The target was the J domain of the rice DnaJ protein ERDJ7: DCYDLLGVKQDANVSEIKKAYYKLSLKHHPDKNPDPESRKLFVKIANAYEILKDESTRGQYDYAI

The starting binder was a nanobody, numbered sequentially here rather than by an antibody scheme: QVQLVESGGGVVQPGRSLRLSCAASGFTGYILSMGWYRQAPGKQRELVARIYVVVGITIYADSVKGRFTISRDNSKNTMYLQMNSLKPEDTAVYYCAALIYDDGGGISDHWGQGTQVTVSS

Here is the predicted structure of the unmutated complex.
Amino acid sequence: DCYDLLGVKQDANVSEIKKAYYKLSLKHHPDKNPDPESRKLFVKIANAYEILKDESTRGQYDYAI
Amino acid sequence: QVQLVESGGGVVQPGRSLRLSCAASGFTGYILSMGWYRQAPGKQRELVARIYVVVGITIYADSVKGRFTISRDNSKNTMYLQMNSLKPEDTAVYYCAALIYDDGGGISDHWGQGTQVTVSS
């Protein structure tokens, strides 16, 4: 589900994950997009990136899904 | 100004339990994640446990799995760490940490002052 939020494959490397996050954050960042739904999505995307950017945390996430 | 206040640290014998608390206040917006880190003398700060609030998962360090339980009060911005079967290796300063989306300020990390946990015979 974190992978779906970022629009990347489950085998994506950290560079691809970071690039996807950066692209999505530019689109949905509250400074650029005041829509409340965009803000909710930004928060979800940020939480997904937080999990996937760290190898250890990502490993535990992948095991649980 | 975000504040994270830890409590519950102390000195205990091996095999005993402690419960740490962390209360978060002073922000508007969303808590993305909250957790506990620890640092023993001469070692790097390490993750103990963390709750990722929006996605809804919890992460534990291998060294504490089955012994420590992290939880959050659904109605409050308070997080707990139940530490069972404590070992001398668990001796460290324990820090509460949170990643918070604050209106107008974006996403930033915040840390508490730390609470000492000492496990000795």

The site was mostly helical. Target Asn47 hydrogen-bonded to the backbone of CDR1 and CDR2, while target Glu50 met binder Ser33 and Arg50. On either side, CDR3 covered target Phe42 and Val43, and CDR2 covered target Ile51 and Tyr61. All structures and binding outcomes here were predicted, not measured.

Valine 53 to isoleucine with valine 54 to leucine had essentially no predicted effect on binding. In CDR2, residue 53 still only grazed target Asn47, while Leu54 kept the old contacts and added target Val43. The starting design remained the current lead.

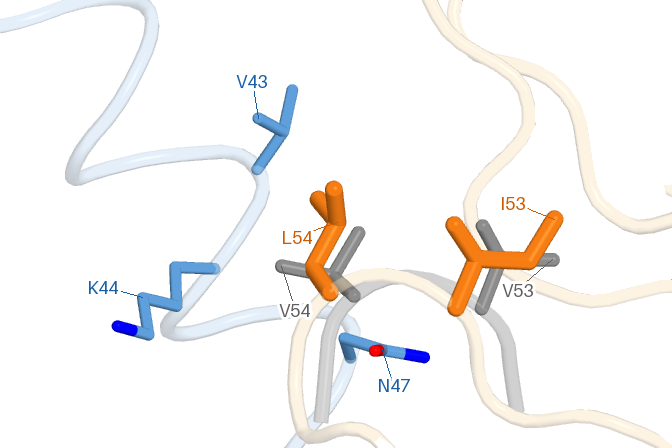
Valine 53 to isoleucine and valine 54 to leucine beside target Val43, Lys44 and Asn47, with old side chains gray, new ones orange and target residues blue. Here and below, any dashes link polar atoms that lie close in one sampled model; the text goes by what most predictions agree on, which may be fewer bonds.

In predicted binding, tyrosine 52 to phenylalanine with glycine 104 to alanine was a large improvement. Without the hydroxyl, Phe52 still lay against target Glu50, Ile51 and Thr57, and Ala104 in CDR3 newly brushed target His29 and Pro30. These modest changes did not explain the gain, but both edits were carried forward.

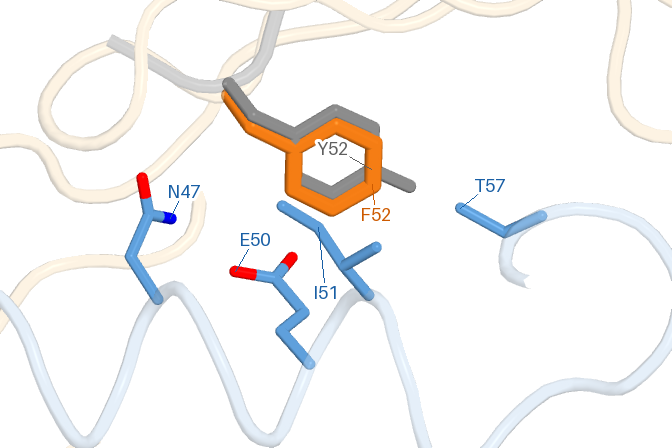
Tyrosine 52 to phenylalanine beside target Glu50, Ile51 and Thr57.

With tyrosine 30 to glutamate and tyrosine 101 to valine, the modelled grip was about as tight as before. Both rings had rested on target Arg39 and Val43, which their replacements hardly reached. Arg39 traded its salt bridge with binder Asp103 for a backbone hydrogen bond with binder Asp102, and binder Ile107 met target Phe42, perhaps compensating. Neither edit was kept.

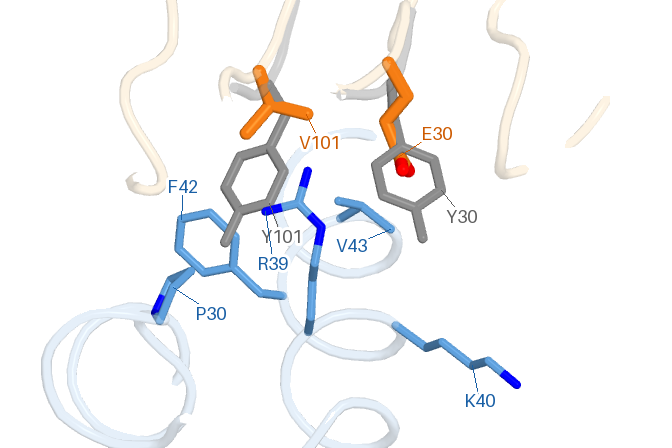
Tyrosine 30 to glutamate and tyrosine 101 to valine near target Arg39, Phe42 and Val43.

The variant carrying serine 33 to arginine and threonine 58 to isoleucine was predicted to grip far less tightly. Arg33 replaced serine's hydrogen bond to target Glu50 with a salt bridge, but binder Arg50 lost its own, suggesting crowding. Residue 58 slipped away from target Gln60, which also lost its hydrogen bond to the backbone of binder Tyr60.

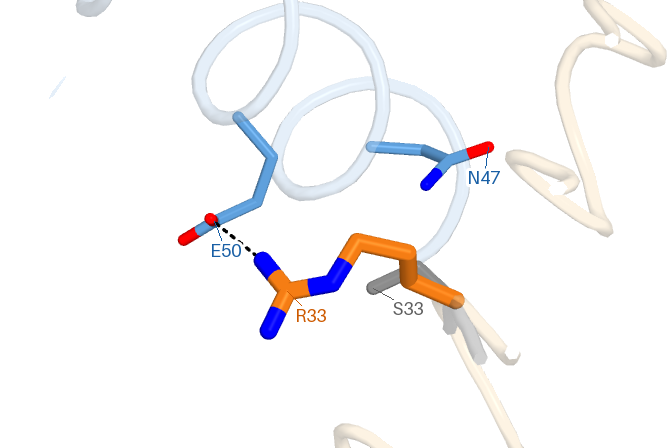
Serine 33 to arginine beside target Asn47 and Glu50.

Valine 55 to threonine with tyrosine 101 to valine was computed to be strongly unfavorable. Thr55 kept the backbone bond to target Asn47 but lost packing against it and target Cys2, while Val101 held only target Phe42. Since Val101 had been tolerated in another pairing, a hydroxyl in the largely nonpolar niche around position 55 was the likelier cause.

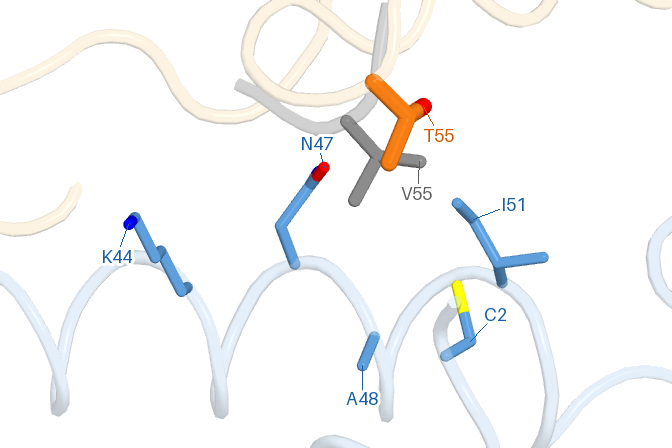
Valine 55 to threonine among target Cys2, Asn47 and Ile51.

For predicted binding, valine 54 to alanine with valine 55 to isoleucine was a step forward. Ala54 still touched target Val43 and Lys44, and Ile55 shifted from target Cys2 and Ile51 to Leu5 and Ala48. Binder Val53 gained a backbone hydrogen bond to target Asn47, so the redistributed bulk may have seated the loop better. This became the current lead.

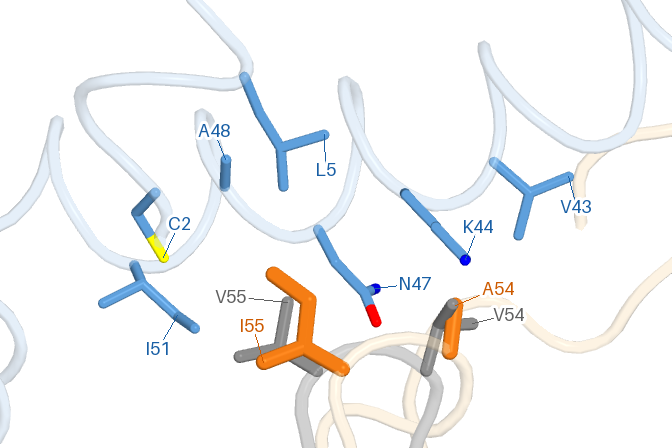
Valine 54 to alanine and valine 55 to isoleucine among target Leu5, Val43, Asn47 and Ala48.

After tyrosine 101 to isoleucine and alanine 104 to valine, the expected grip was looser. Ile101 kept target Phe42 but lost Val43, possibly lacking the ring's reach, and Val104 engaged target His29 and Pro30 no more than alanine had.

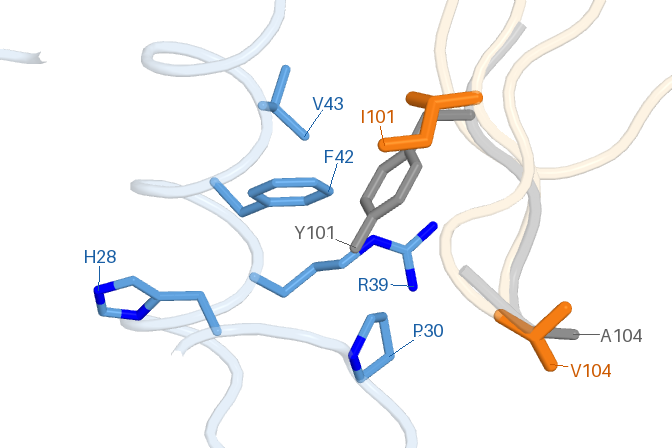
Tyrosine 101 to isoleucine and alanine 104 to valine near target Pro30, Phe42 and Val43.

The binder with isoleucine 55 to tryptophan and aspartate 103 to leucine held the target less tightly in the model. Trp55 spread onto target Asp1, Cys2 and Ile51 and hydrogen-bonded to the backbone of target Lys44, but Leu103 could only lean on target Arg39, where aspartate had formed a salt bridge. The lost charge pair or the indole's bulk may have outweighed the wider contact.

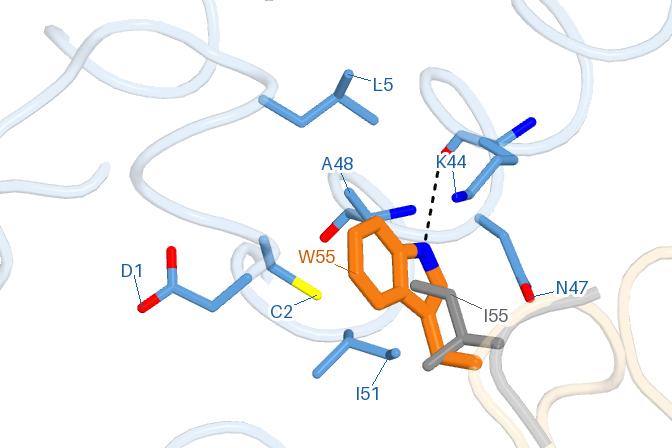
Isoleucine 55 to tryptophan among target Asp1, Cys2, Leu5 and Lys44.

Tyrosine 101 to valine with alanine 104 to glycine was predicted to be unfavorable. Val101 retained target Phe42 without Val43, and Gly104 skimmed target His29 and Asp31 instead of His29 and Pro30. Glycine may also have made CDR3 floppier, though the two effects could not be separated.

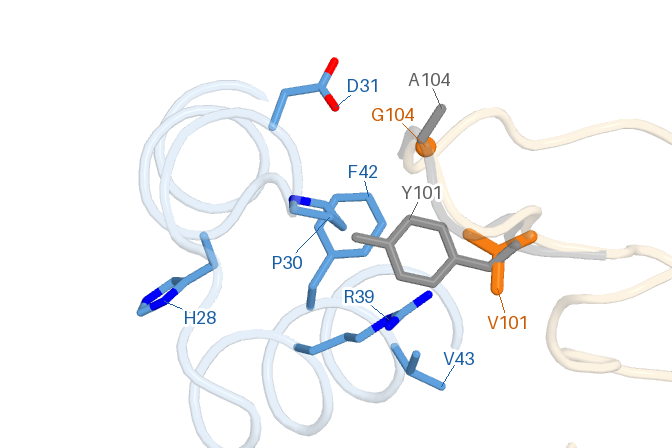
Tyrosine 101 to valine and alanine 104 to glycine near target Asp31, Phe42 and Val43.

In modelled binding, serine 33 to arginine with isoleucine 107 to threonine was a long step backward. Arg33 again took target Glu50 at the expense of binder Arg50, and Thr107 gave up isoleucine's faint contact with target Tyr21 and Phe42.

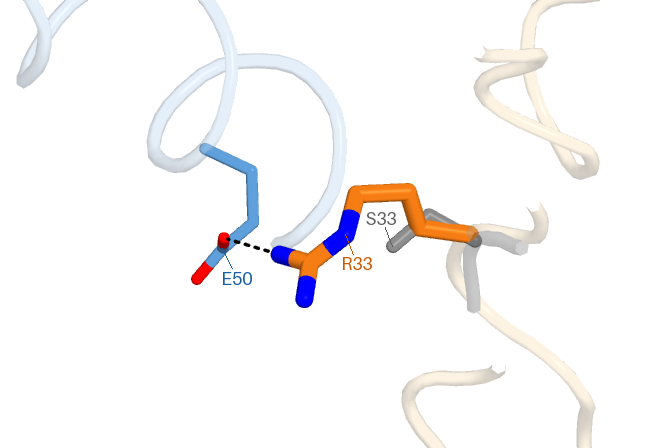
Serine 33 to arginine beside target Glu50.

With isoleucine 55 to asparagine and aspartate 103 to glutamine, the predicted grip was far looser. The variant could not be placed reliably, so its contacts were unknown. The edits removed a hydrophobic partner for target Leu5 and Ala48 and the charge facing target Arg39, either of which could have mattered.

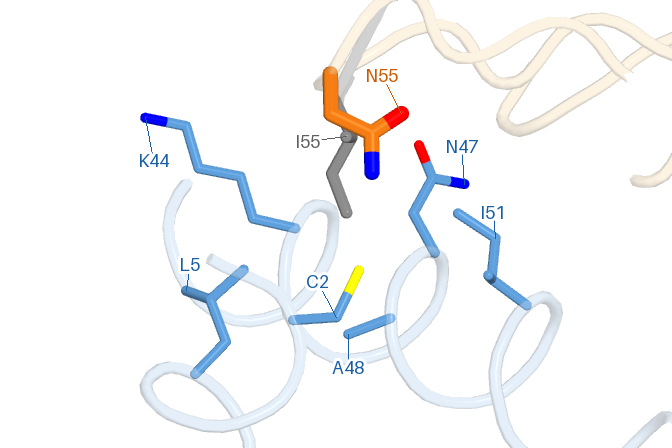
Isoleucine 55 to asparagine, laid onto the earlier design's pose, near target Leu5, Asn47 and Ala48.

The variant with leucine 32 to alanine and isoleucine 55 to valine was expected to grip about as tightly as the current lead, which stayed in place. Ala32 lost target Val43 and Ala46, and Val55 exchanged target Leu5 and Ala48 for Lys44. Both kept their backbone bonds to target Asn47, and new contacts from binder Ile57 and Ile59 to target Ile51 may have offset the trimming.

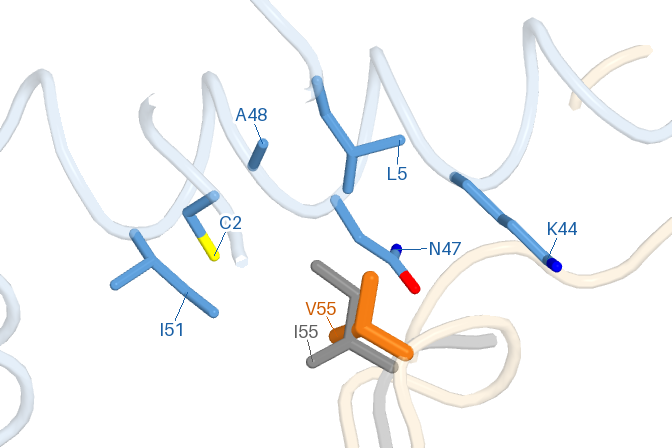
Isoleucine 55 to valine among target Leu5, Lys44, Asn47 and Ala48.

Serine 33 to arginine with tyrosine 101 to phenylalanine was strongly unfavorable in the prediction. Phe101 covered target Phe42 and Val43 as tyrosine had, whereas Arg33 once more displaced binder Arg50 from target Glu50. The same result with different companion edits pointed to Arg33.

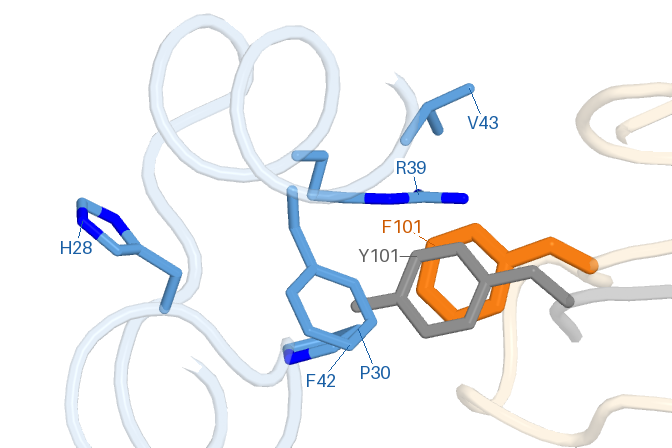
Tyrosine 101 to phenylalanine near target Arg39, Phe42 and Val43.

For computed binding, alanine 104 to threonine with glycine 105 to leucine was a setback. Both positions lost their light touch on the target loop around Pro30, and binder Ile55 left target Leu5 and Ala48. Larger side chains here may have shifted the binder's seating.

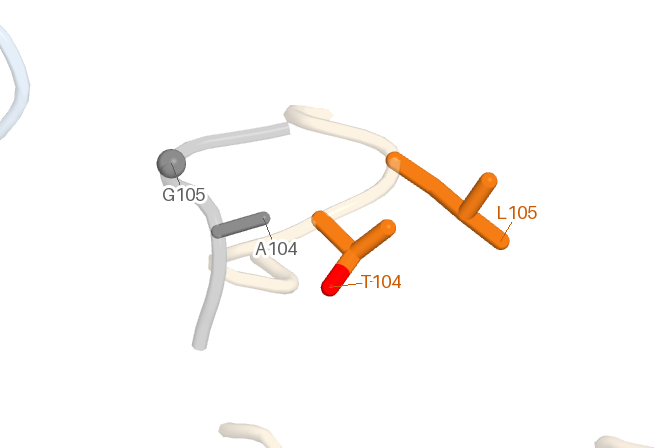
Alanine 104 to threonine and glycine 105 to leucine, with the old binder laid onto the new pose and no target residue close enough to draw.

With alanine 54 to aspartate and tyrosine 101 to valine, the predicted grip was much looser. No dependable model of the complex emerged. Both original residues had rested on target Val43, so placing a carboxylate by that nonpolar surface while removing the ring may have been costly, even with target Lys44 nearby.

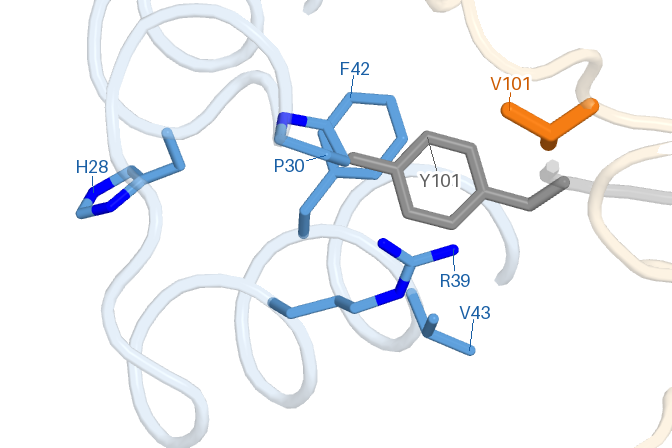
Tyrosine 101 to valine near target Arg39, Phe42 and Val43.

The binder with phenylalanine 52 to tyrosine and leucine 99 to arginine was modelled to grip more tightly. Leu99 had merely rested against target Glu50; Arg99 added a salt bridge, despite the like charge of target Lys53 nearby. Tyr52 kept target Asn47, Glu50 and Ile51 but lost Thr57. The charge pair was a plausible cause, though not isolated, and both edits entered the current lead.

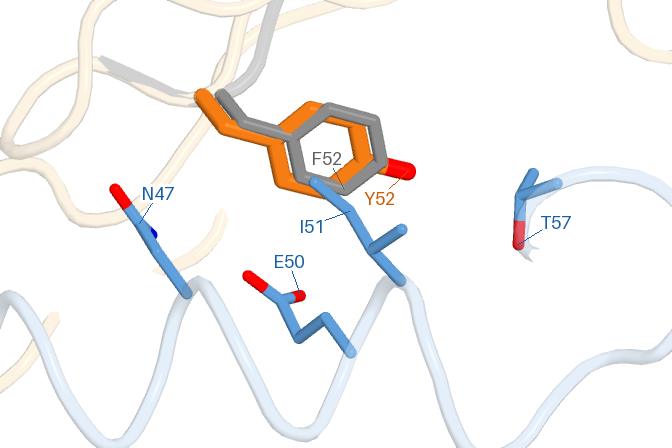
Phenylalanine 52 to tyrosine beside target Asn47, Glu50, Ile51 and Thr57.

Isoleucine 59 to leucine with arginine 99 to glutamine had essentially no computed effect. Leu59 extended from target Gln60 onto Ile51, Thr57 and Tyr61, while Gln99 still touched target Glu50 but lost both the salt bridge and the like-charge approach to target Lys53. The gains and losses may have cancelled, and neither edit was kept.

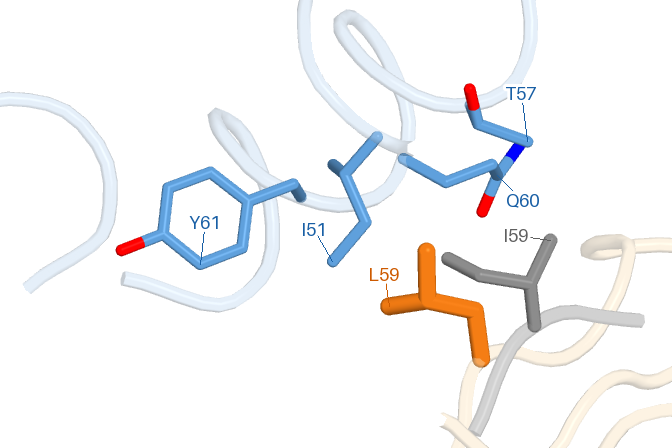
Isoleucine 59 to leucine among target Ile51, Thr57, Gln60 and Tyr61.

The best design, predicted to bind far better than the start, differed from it by Ala54, Ile55, Arg99 and Ala104: QVQLVESGGGVVQPGRSLRLSCAASGFTGYILSMGWYRQAPGKQRELVARIYVAIGITIYADSVKGRFTISRDNSKNTMYLQMNSLKPEDTAVYYCAARIYDDAGGISDHWGQGTQVTVSS

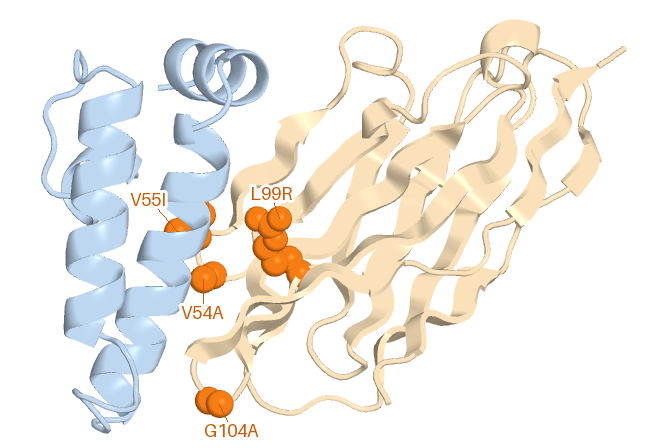
The final complex, with the target pale blue, the binder pale orange and the side chains that differ from the start as orange spheres.

Overall, the predictions favored a binder whose backbone at positions 32 and 53 to 55 hydrogen-bonded to target Asn47, with a nonpolar residue at 54 and isoleucine or valine at 55. Around that core, they favored aromatic rings at 52, against target Glu50 and Ile51, and at 101, over target Phe42 and Val43, with alanine and glycine at 104 and 105. The best model answered target Glu50 with binder Ser33 and Arg99, and target Arg39 with binder Asp103, though neither salt bridge appeared indispensable. Allowing for the edits having come in pairs, the predictions argued against arginine at 33, aspartate at 54, small polar side chains at 55 and added bulk at 104 and 105.